Student: The target is a helix-turn-helix protein from Lactobacillales: MPIDQMMTLKSLRVRIGMTQQAVANEIGVDRQTIGRWEKDSSSMPVKFMYSFSKLYKYPMDRIFFGDSIALSDKIK

The starting binder is a nanobody: QLQLVESGGGLVQAGGSMRLSCAASGSISTYVMGWHRQAPGKQRELVAAINSGGTYYDDSVKGRFTISRDNTKNTVYLQMNSLKVEDTAVYYCARLNSYNPSYDYWGQGTQVTVSS

This is the structural model for those sequences.
Amino acid sequence: MPIDQMMTLKSLRVRIGMTQQAVANEIGVDRQTIGRWEKDSSSMPVKFMYSFSKLYKYPMDRIFFGDSIALSDKIK
Amino acid sequence: QLQLVESGGGLVQAGGSMRLSCAASGSISTYVMGWHRQAPGKQRELVAAINSGGTYYDDSVKGRFTISRDNTKNTVYLQMNSLKVEDTAVYYCARLNSYNPSYDYWGQGTQVTVSS
Repeated sequence: MPIDQMMTLKSLRVRIGMTQQAVANEIGVDRQTIGRWEKDSSSMPVKFMYSFSKLYKYPMDRIFFGDSIALSDKIK
Repeated sequence: QLQLVESGGGLVQAGGSMRLSCAASGSISTYVMGWHRQAPGKQRELVAAINSGGTYYDDSVKGRFTISRDNTKNTVYLQMNSLKVEDTAVYYCARLNSYNPSYDYWGQGTQVTVSS
């Protein structure tokens, strides 16, 4: 999937109208962790890929997992 | 249909190393590829994944396992170092969608046995 056709974790959360705290409660982590992963999910334990795909009802191969700051720099 | 064939499993002593390979019958370059394992009596668990953004690991294997891929050979690798008896399982390669399991593709698995 081309990187410009993928959705970020933040974009998906905002799209469905959830707060970071609500996502944290559903995923089983603290809100600060959700905020960190929305900026850079490179150190995210791999099991949470399933968690976000299921929560956001979105195909895993169309969700961007990685450094969102580095992605932004590449497409500028 | 995409086919995935794992190889490289076998018997190894604790502390040893082993490399698994997963040959795909088609392109894998734009997908999430992952390695799962299933120990006897346990649920299958995702231990490593690779996508365009990087590589991702379960906490129990982080620092010991390395996932990589060669897109020109349509092959995914799992390098396993510092193996523990707890790593004993059947290891499955997968191409993952996860939201719709009908788009997931799975290999038949390769046994890894770590003896003490």

Where do they meet?

Tutor: The nanobody covers the target helix bearing V46, M49 and Y50, its flanking loops, and M1. Numbering is sequential along each chain, with no antibody scheme. Every structure and binding outcome here comes from computation, not measurement.

Student: In binder CDR3, Y99 rests against target K57 and Y58. What does Y99L do?

Tutor: Predicted binding is far weaker, and no reliable pose emerges. Leucine may be a poor substitute for the broad ring.

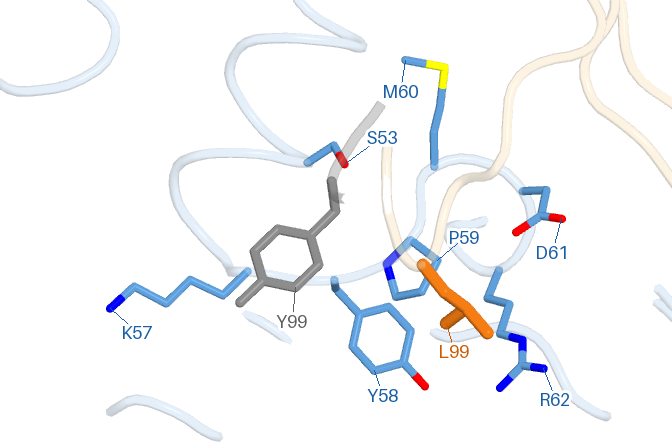
Y99L overlaid on the earlier pose near target K57 and Y58, with the old side chain gray, the new orange and target residues blue. Throughout, dashed lines are the polar contacts of just the one model drawn; the text goes by what most predictions agree on, which may be fewer bonds.

Student: What about V32Y, A49V, L96Y and S98I together? The original residues touch target M49, Y50, S53, M60 and D61.

Tutor: The calculation strongly disfavors this mutant and cannot place it confidently. Crowding is plausible, but no single mutation can be blamed.

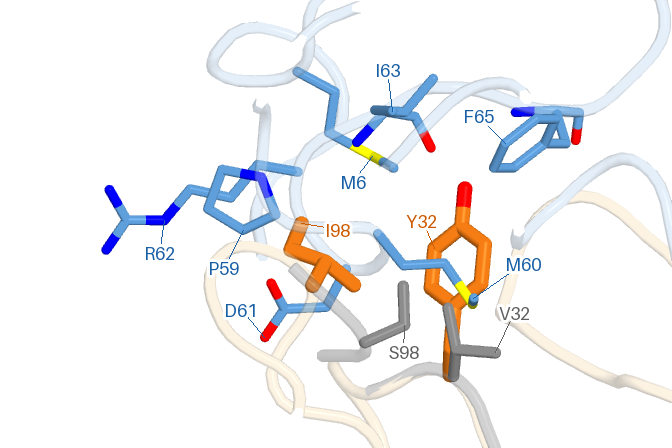
S98I and V32Y overlaid on the earlier pose near target M60 and D61.

Student: CDR2's Y56 touches target S42, V46, M49 and F65, and hydrogen-bonds to the F65 and G66 backbone. And Y56N?

Tutor: Predicted binding is much stronger, making this the running best. Asparagine still contacts target V46 and M49 but bonds to the backbone of S41 and M44. Its short amide probably suits that loop, outweighing a hydrogen bond lost at binder T30.

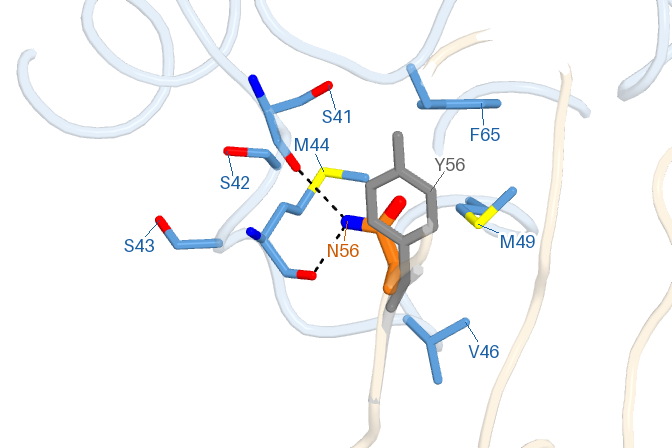
Y56N beside target S41, M44, V46 and M49.

Student: CDR1's V32 lies against target M60 and D61. How does V32K fare?

Tutor: It is predicted to be severely damaging, with no dependable pose. Despite the nearby acid, burying a charge beside methionine may cost too much.

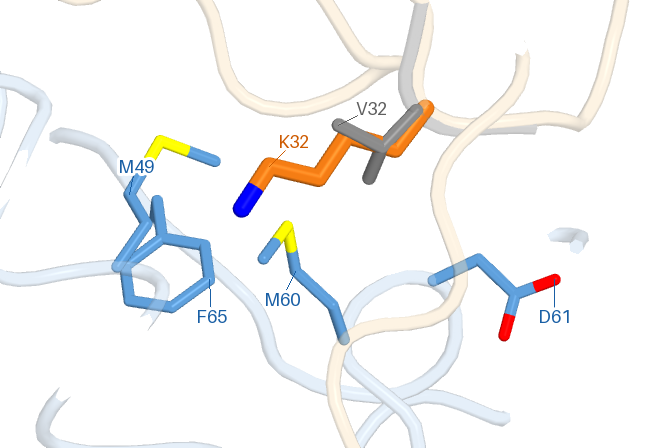
V32K overlaid on the earlier pose near target M60 and D61.

Student: And N56M, replacing the amide bonded to target S41 and M44?

Tutor: It is computed to be unfavorable. Methionine touches target V46, M49 and F65, but that packing apparently cannot replace the hydrogen bonds.

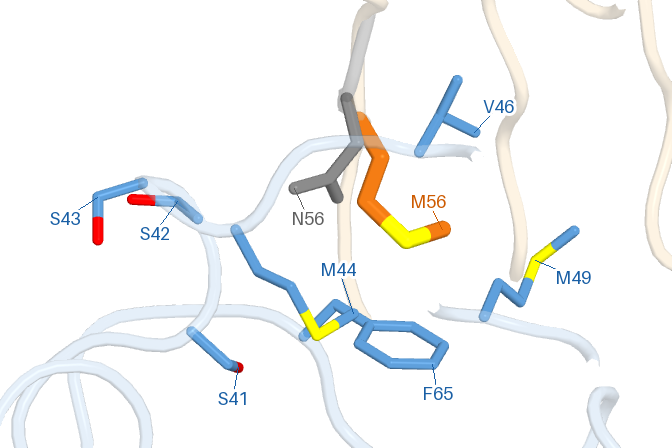
N56M among target S41, M44, V46, M49 and F65.

Student: CDR2's G53 only grazes target F64, F65 and G66. What happens with G53M?

Tutor: It is expected to reduce affinity, although methionine reaches target I3 and F64. The contacts don't explain this; perhaps the turn needs glycine's flexibility.

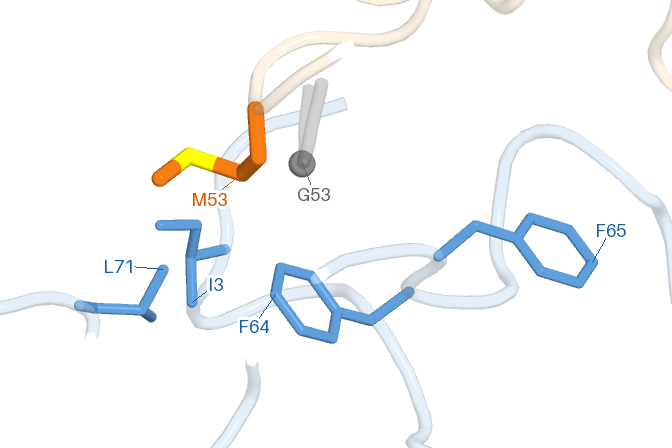
G53M near target I3 and F64.

Student: What about V32Y alone, replacing the valine beside target M60 and D61?

Tutor: Predicted binding is weaker. Tyrosine adds contacts with target M6, M49 and F65 and bonds to the I63 backbone. Burying its hydroxyl may cost more than that repays.

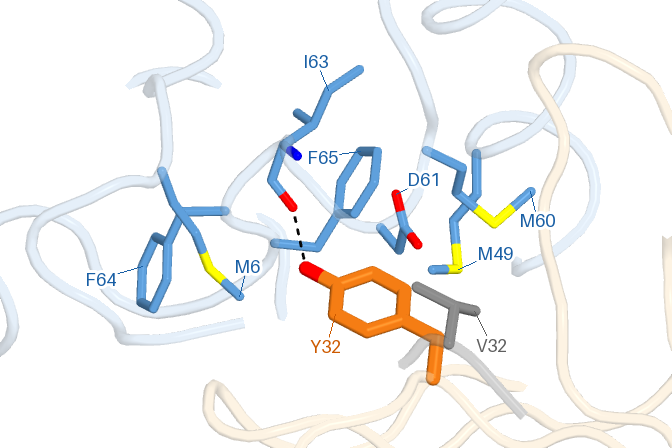
V32Y among target M6, M60, I63 and F65.

Student: Suppose T30N, N56Y, N97M and Y103L come together. Binder T30 bonds to target M1, N56 to S41 and M44, and N97 to S53 and M60; binder Y103 has no lasting contact.

Tutor: The mutant is strongly disfavored by the calculation. Binder Y56 turns back toward target F65, and binder M97 loses the backbone bonds. Undoing Y56N probably contributes, though the effects are not separated.

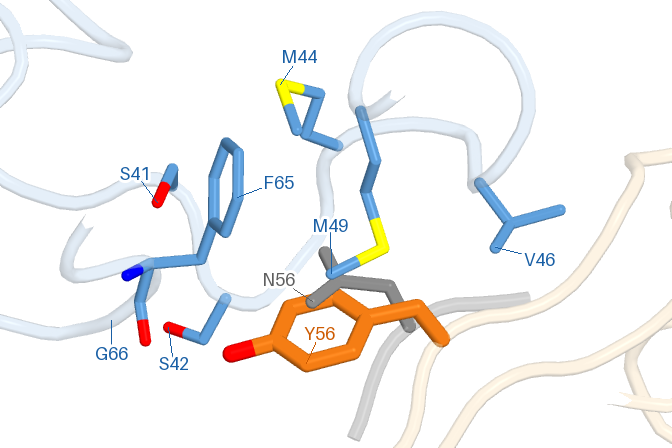
N56Y near target S42, V46, M49 and F65.

Student: CDR3's L96 sits against target M60. What does L96M do?

Tutor: It is predicted to be damaging. Methionine also reaches target Y50, while binder H36 loses its hydrogen bond there, suggesting that the longer chain disturbs the fit.

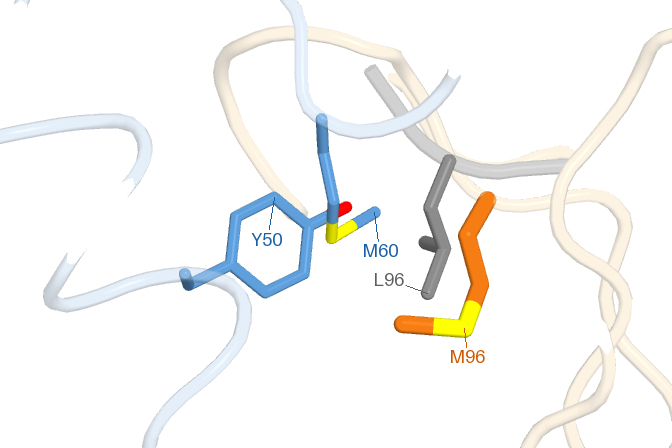
L96M beside target Y50 and M60.

Student: Binder N97 touches target P59 and bonds through its backbone to target S53 and M60. And N97Y?

Tutor: It is predicted to be tolerated, with no clear gain, so the running best stands. The bond to target M60 survives, and binder R95 gains a salt bridge with target D61. The backbone may matter more here than the side chain.

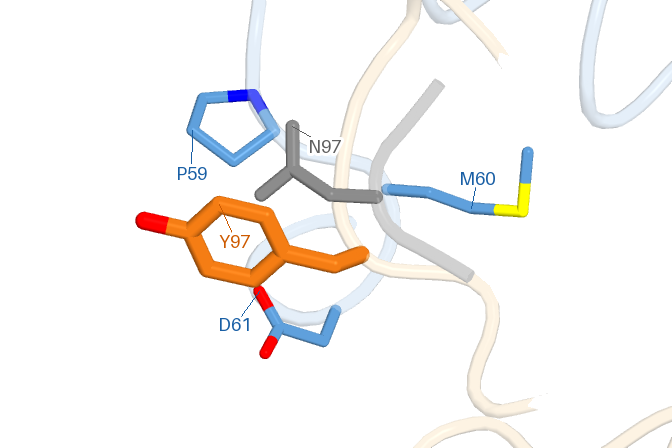
N97Y near target P59, M60 and D61.

Student: How about T30F, N51M, N56H and Y99S? In order, the old residues meet target M1, skim M49 and F65, bond to S41 and M44, and cover K57 through P59.

Tutor: Predicted binding is much weaker. Binder F30 and M51 add packing, but H56 lacks asparagine's loop bonds and S99 hardly reaches the target. Either loss could contribute.

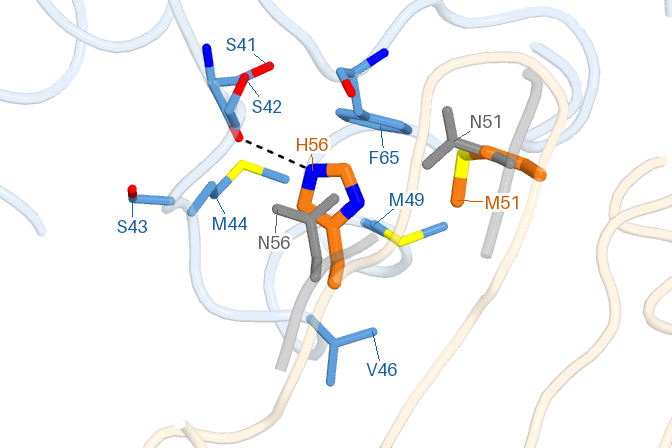
N56H and N51M near target S42, V46, M49 and F65.

Student: And A49W, T55L, Y57I and S98M? Those binder positions respectively touch target M49, brush S42, bond to the V46 backbone and lean on Y50.

Tutor: The set is computed to be highly unfavorable, leaving no trustworthy pose. Tryptophan might overfill its space, but the cause is unresolved.

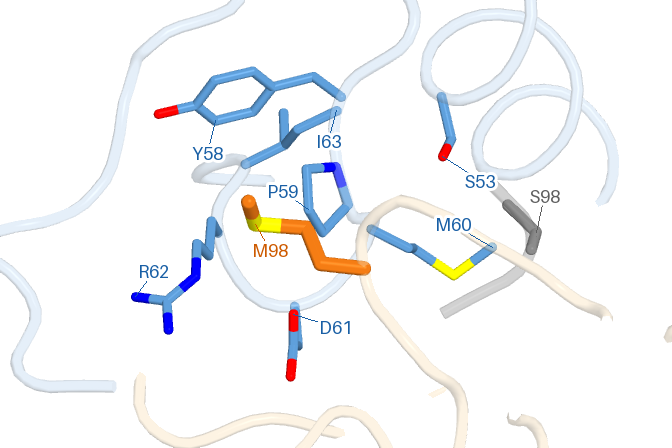
S98M overlaid on the earlier pose near target S53, P59 and M60.

Student: What about Y99K, replacing the ring along target K57, Y58 and P59?

Tutor: The calculation disfavors it. Lysine makes no persistent contact, probably because it lacks the ring's flat surface; target K57 may also repel it.

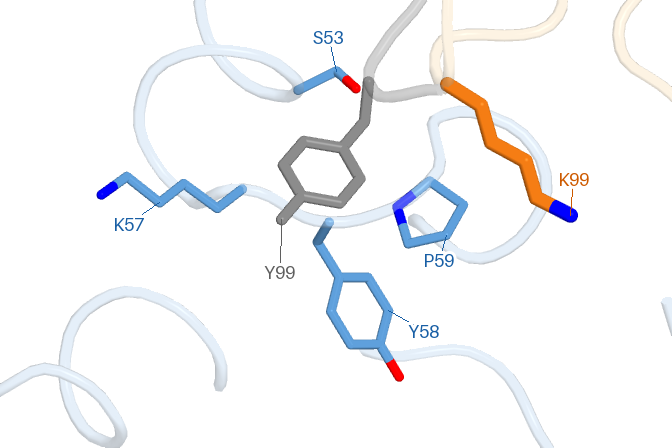
Y99K near target K57, Y58 and P59.

Student: CDR2's N51 just brushes target M49 and F65. What comes of N51T?

Tutor: It is expected to enhance affinity, and joins Y56N in the running best. Threonine touches those residues just as lightly, while binder H36 gains packing against target Y50. Any benefit seems indirect.

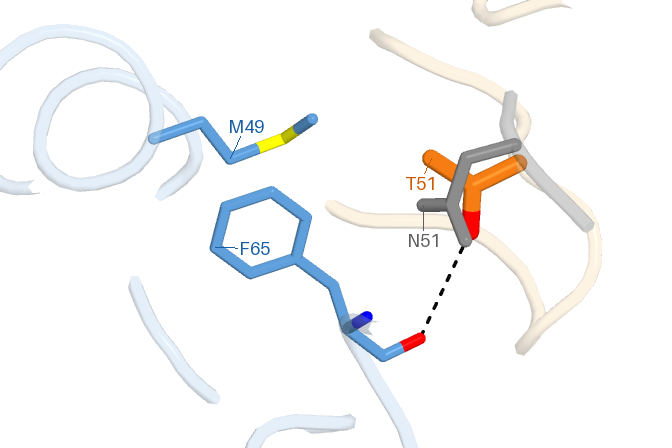
N51T beside target M49 and F65.

Student: Consider V32F, M33I, S52N and N97Q. Binder V32 touches target M60 and D61, and binder M33 has no stable contact. Binder S52 grazes target I3, M6 and F64, while binder N97 now only skims target P59 through D61.

Tutor: The calculation favors this mutant, and all four mutations enter the running best. Binder F32 adds contacts with target M6 and F65, while binder I33 stays off the interface. Binder N52 and Q97 bond to the backbones of target M1 and M60, respectively, and binder R95 pairs with target D61. A nonpolar ring plausibly suits this greasy patch, but no mutation earns the credit alone.

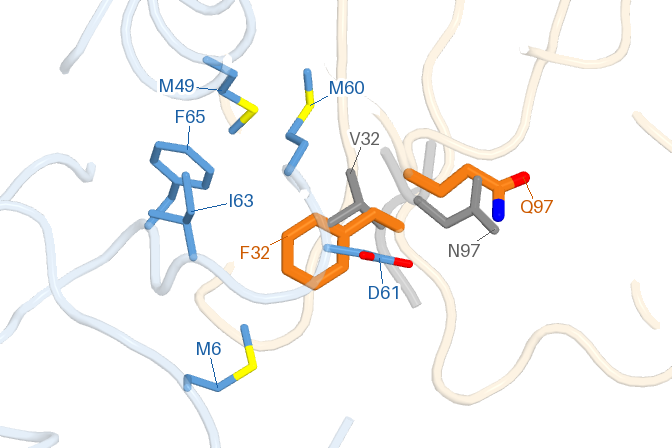
V32F and N97Q among target M6, M60, D61 and F65.

Student: Binder L96 still rests on target M60. What about L96F?

Tutor: Predicted binding is weaker. The ring also reaches target Y50, but the binder loses its R95 salt bridge and Q97 backbone bond. As with methionine, extra reach may unsettle neighboring contacts.

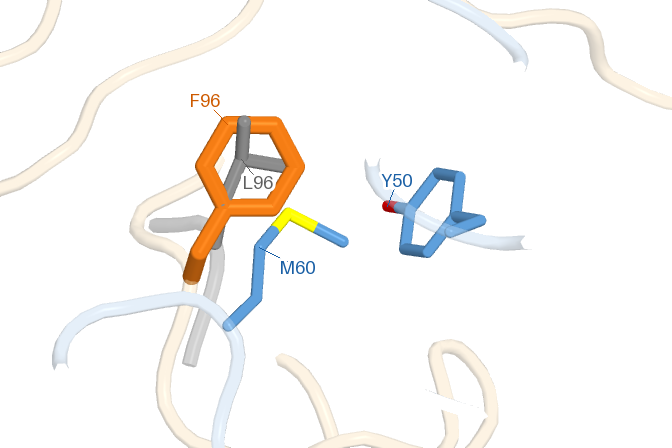
L96F beside target Y50 and M60.

Student: Which design is best overall?

Tutor: The one carrying V32F, M33I, N51T, S52N, Y56N and N97Q, with a confident pose and far stronger predicted binding than the start: QLQLVESGGGLVQAGGSMRLSCAASGSISTYFIGWHRQAPGKQRELVAAITNGGTNYDDSVKGRFTISRDNTKNTVYLQMNSLKVEDTAVYYCARLQSYNPSYDYWGQGTQVTVSS

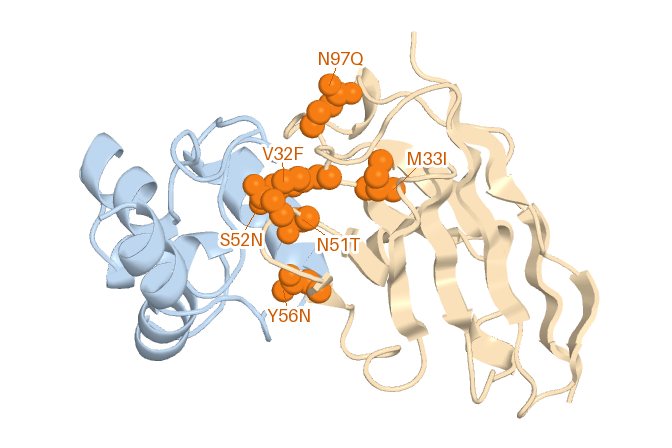
The whole final complex, with the target pale blue, the binder pale orange and side chains that differ from the start as orange spheres.

Student: What does this target want from a binder?

Tutor: The predictions favor a short amide at binder position 56, bonding to the target backbone at S41, S42 and M44. They favor leucine at 96 against target M60, tyrosine at 99 beside target K57, threonine at 51 and glycine at 53. Phenylalanine at 32 fits among target M6, M60 and F65, though it is supported only as part of a group.

Around these, binder T30, Y57 and Q97 pair backbone to backbone with target M1, V46 and M60. Binder H36 bonds to target Y50, and binder R95 meets target D61.

The predictions argue against lysine or tyrosine at 32, longer or bulkier residues at 53, 56 and 96, and removing the ring at 99. They favor preserving the hydrogen bonds over adding packing at their expense.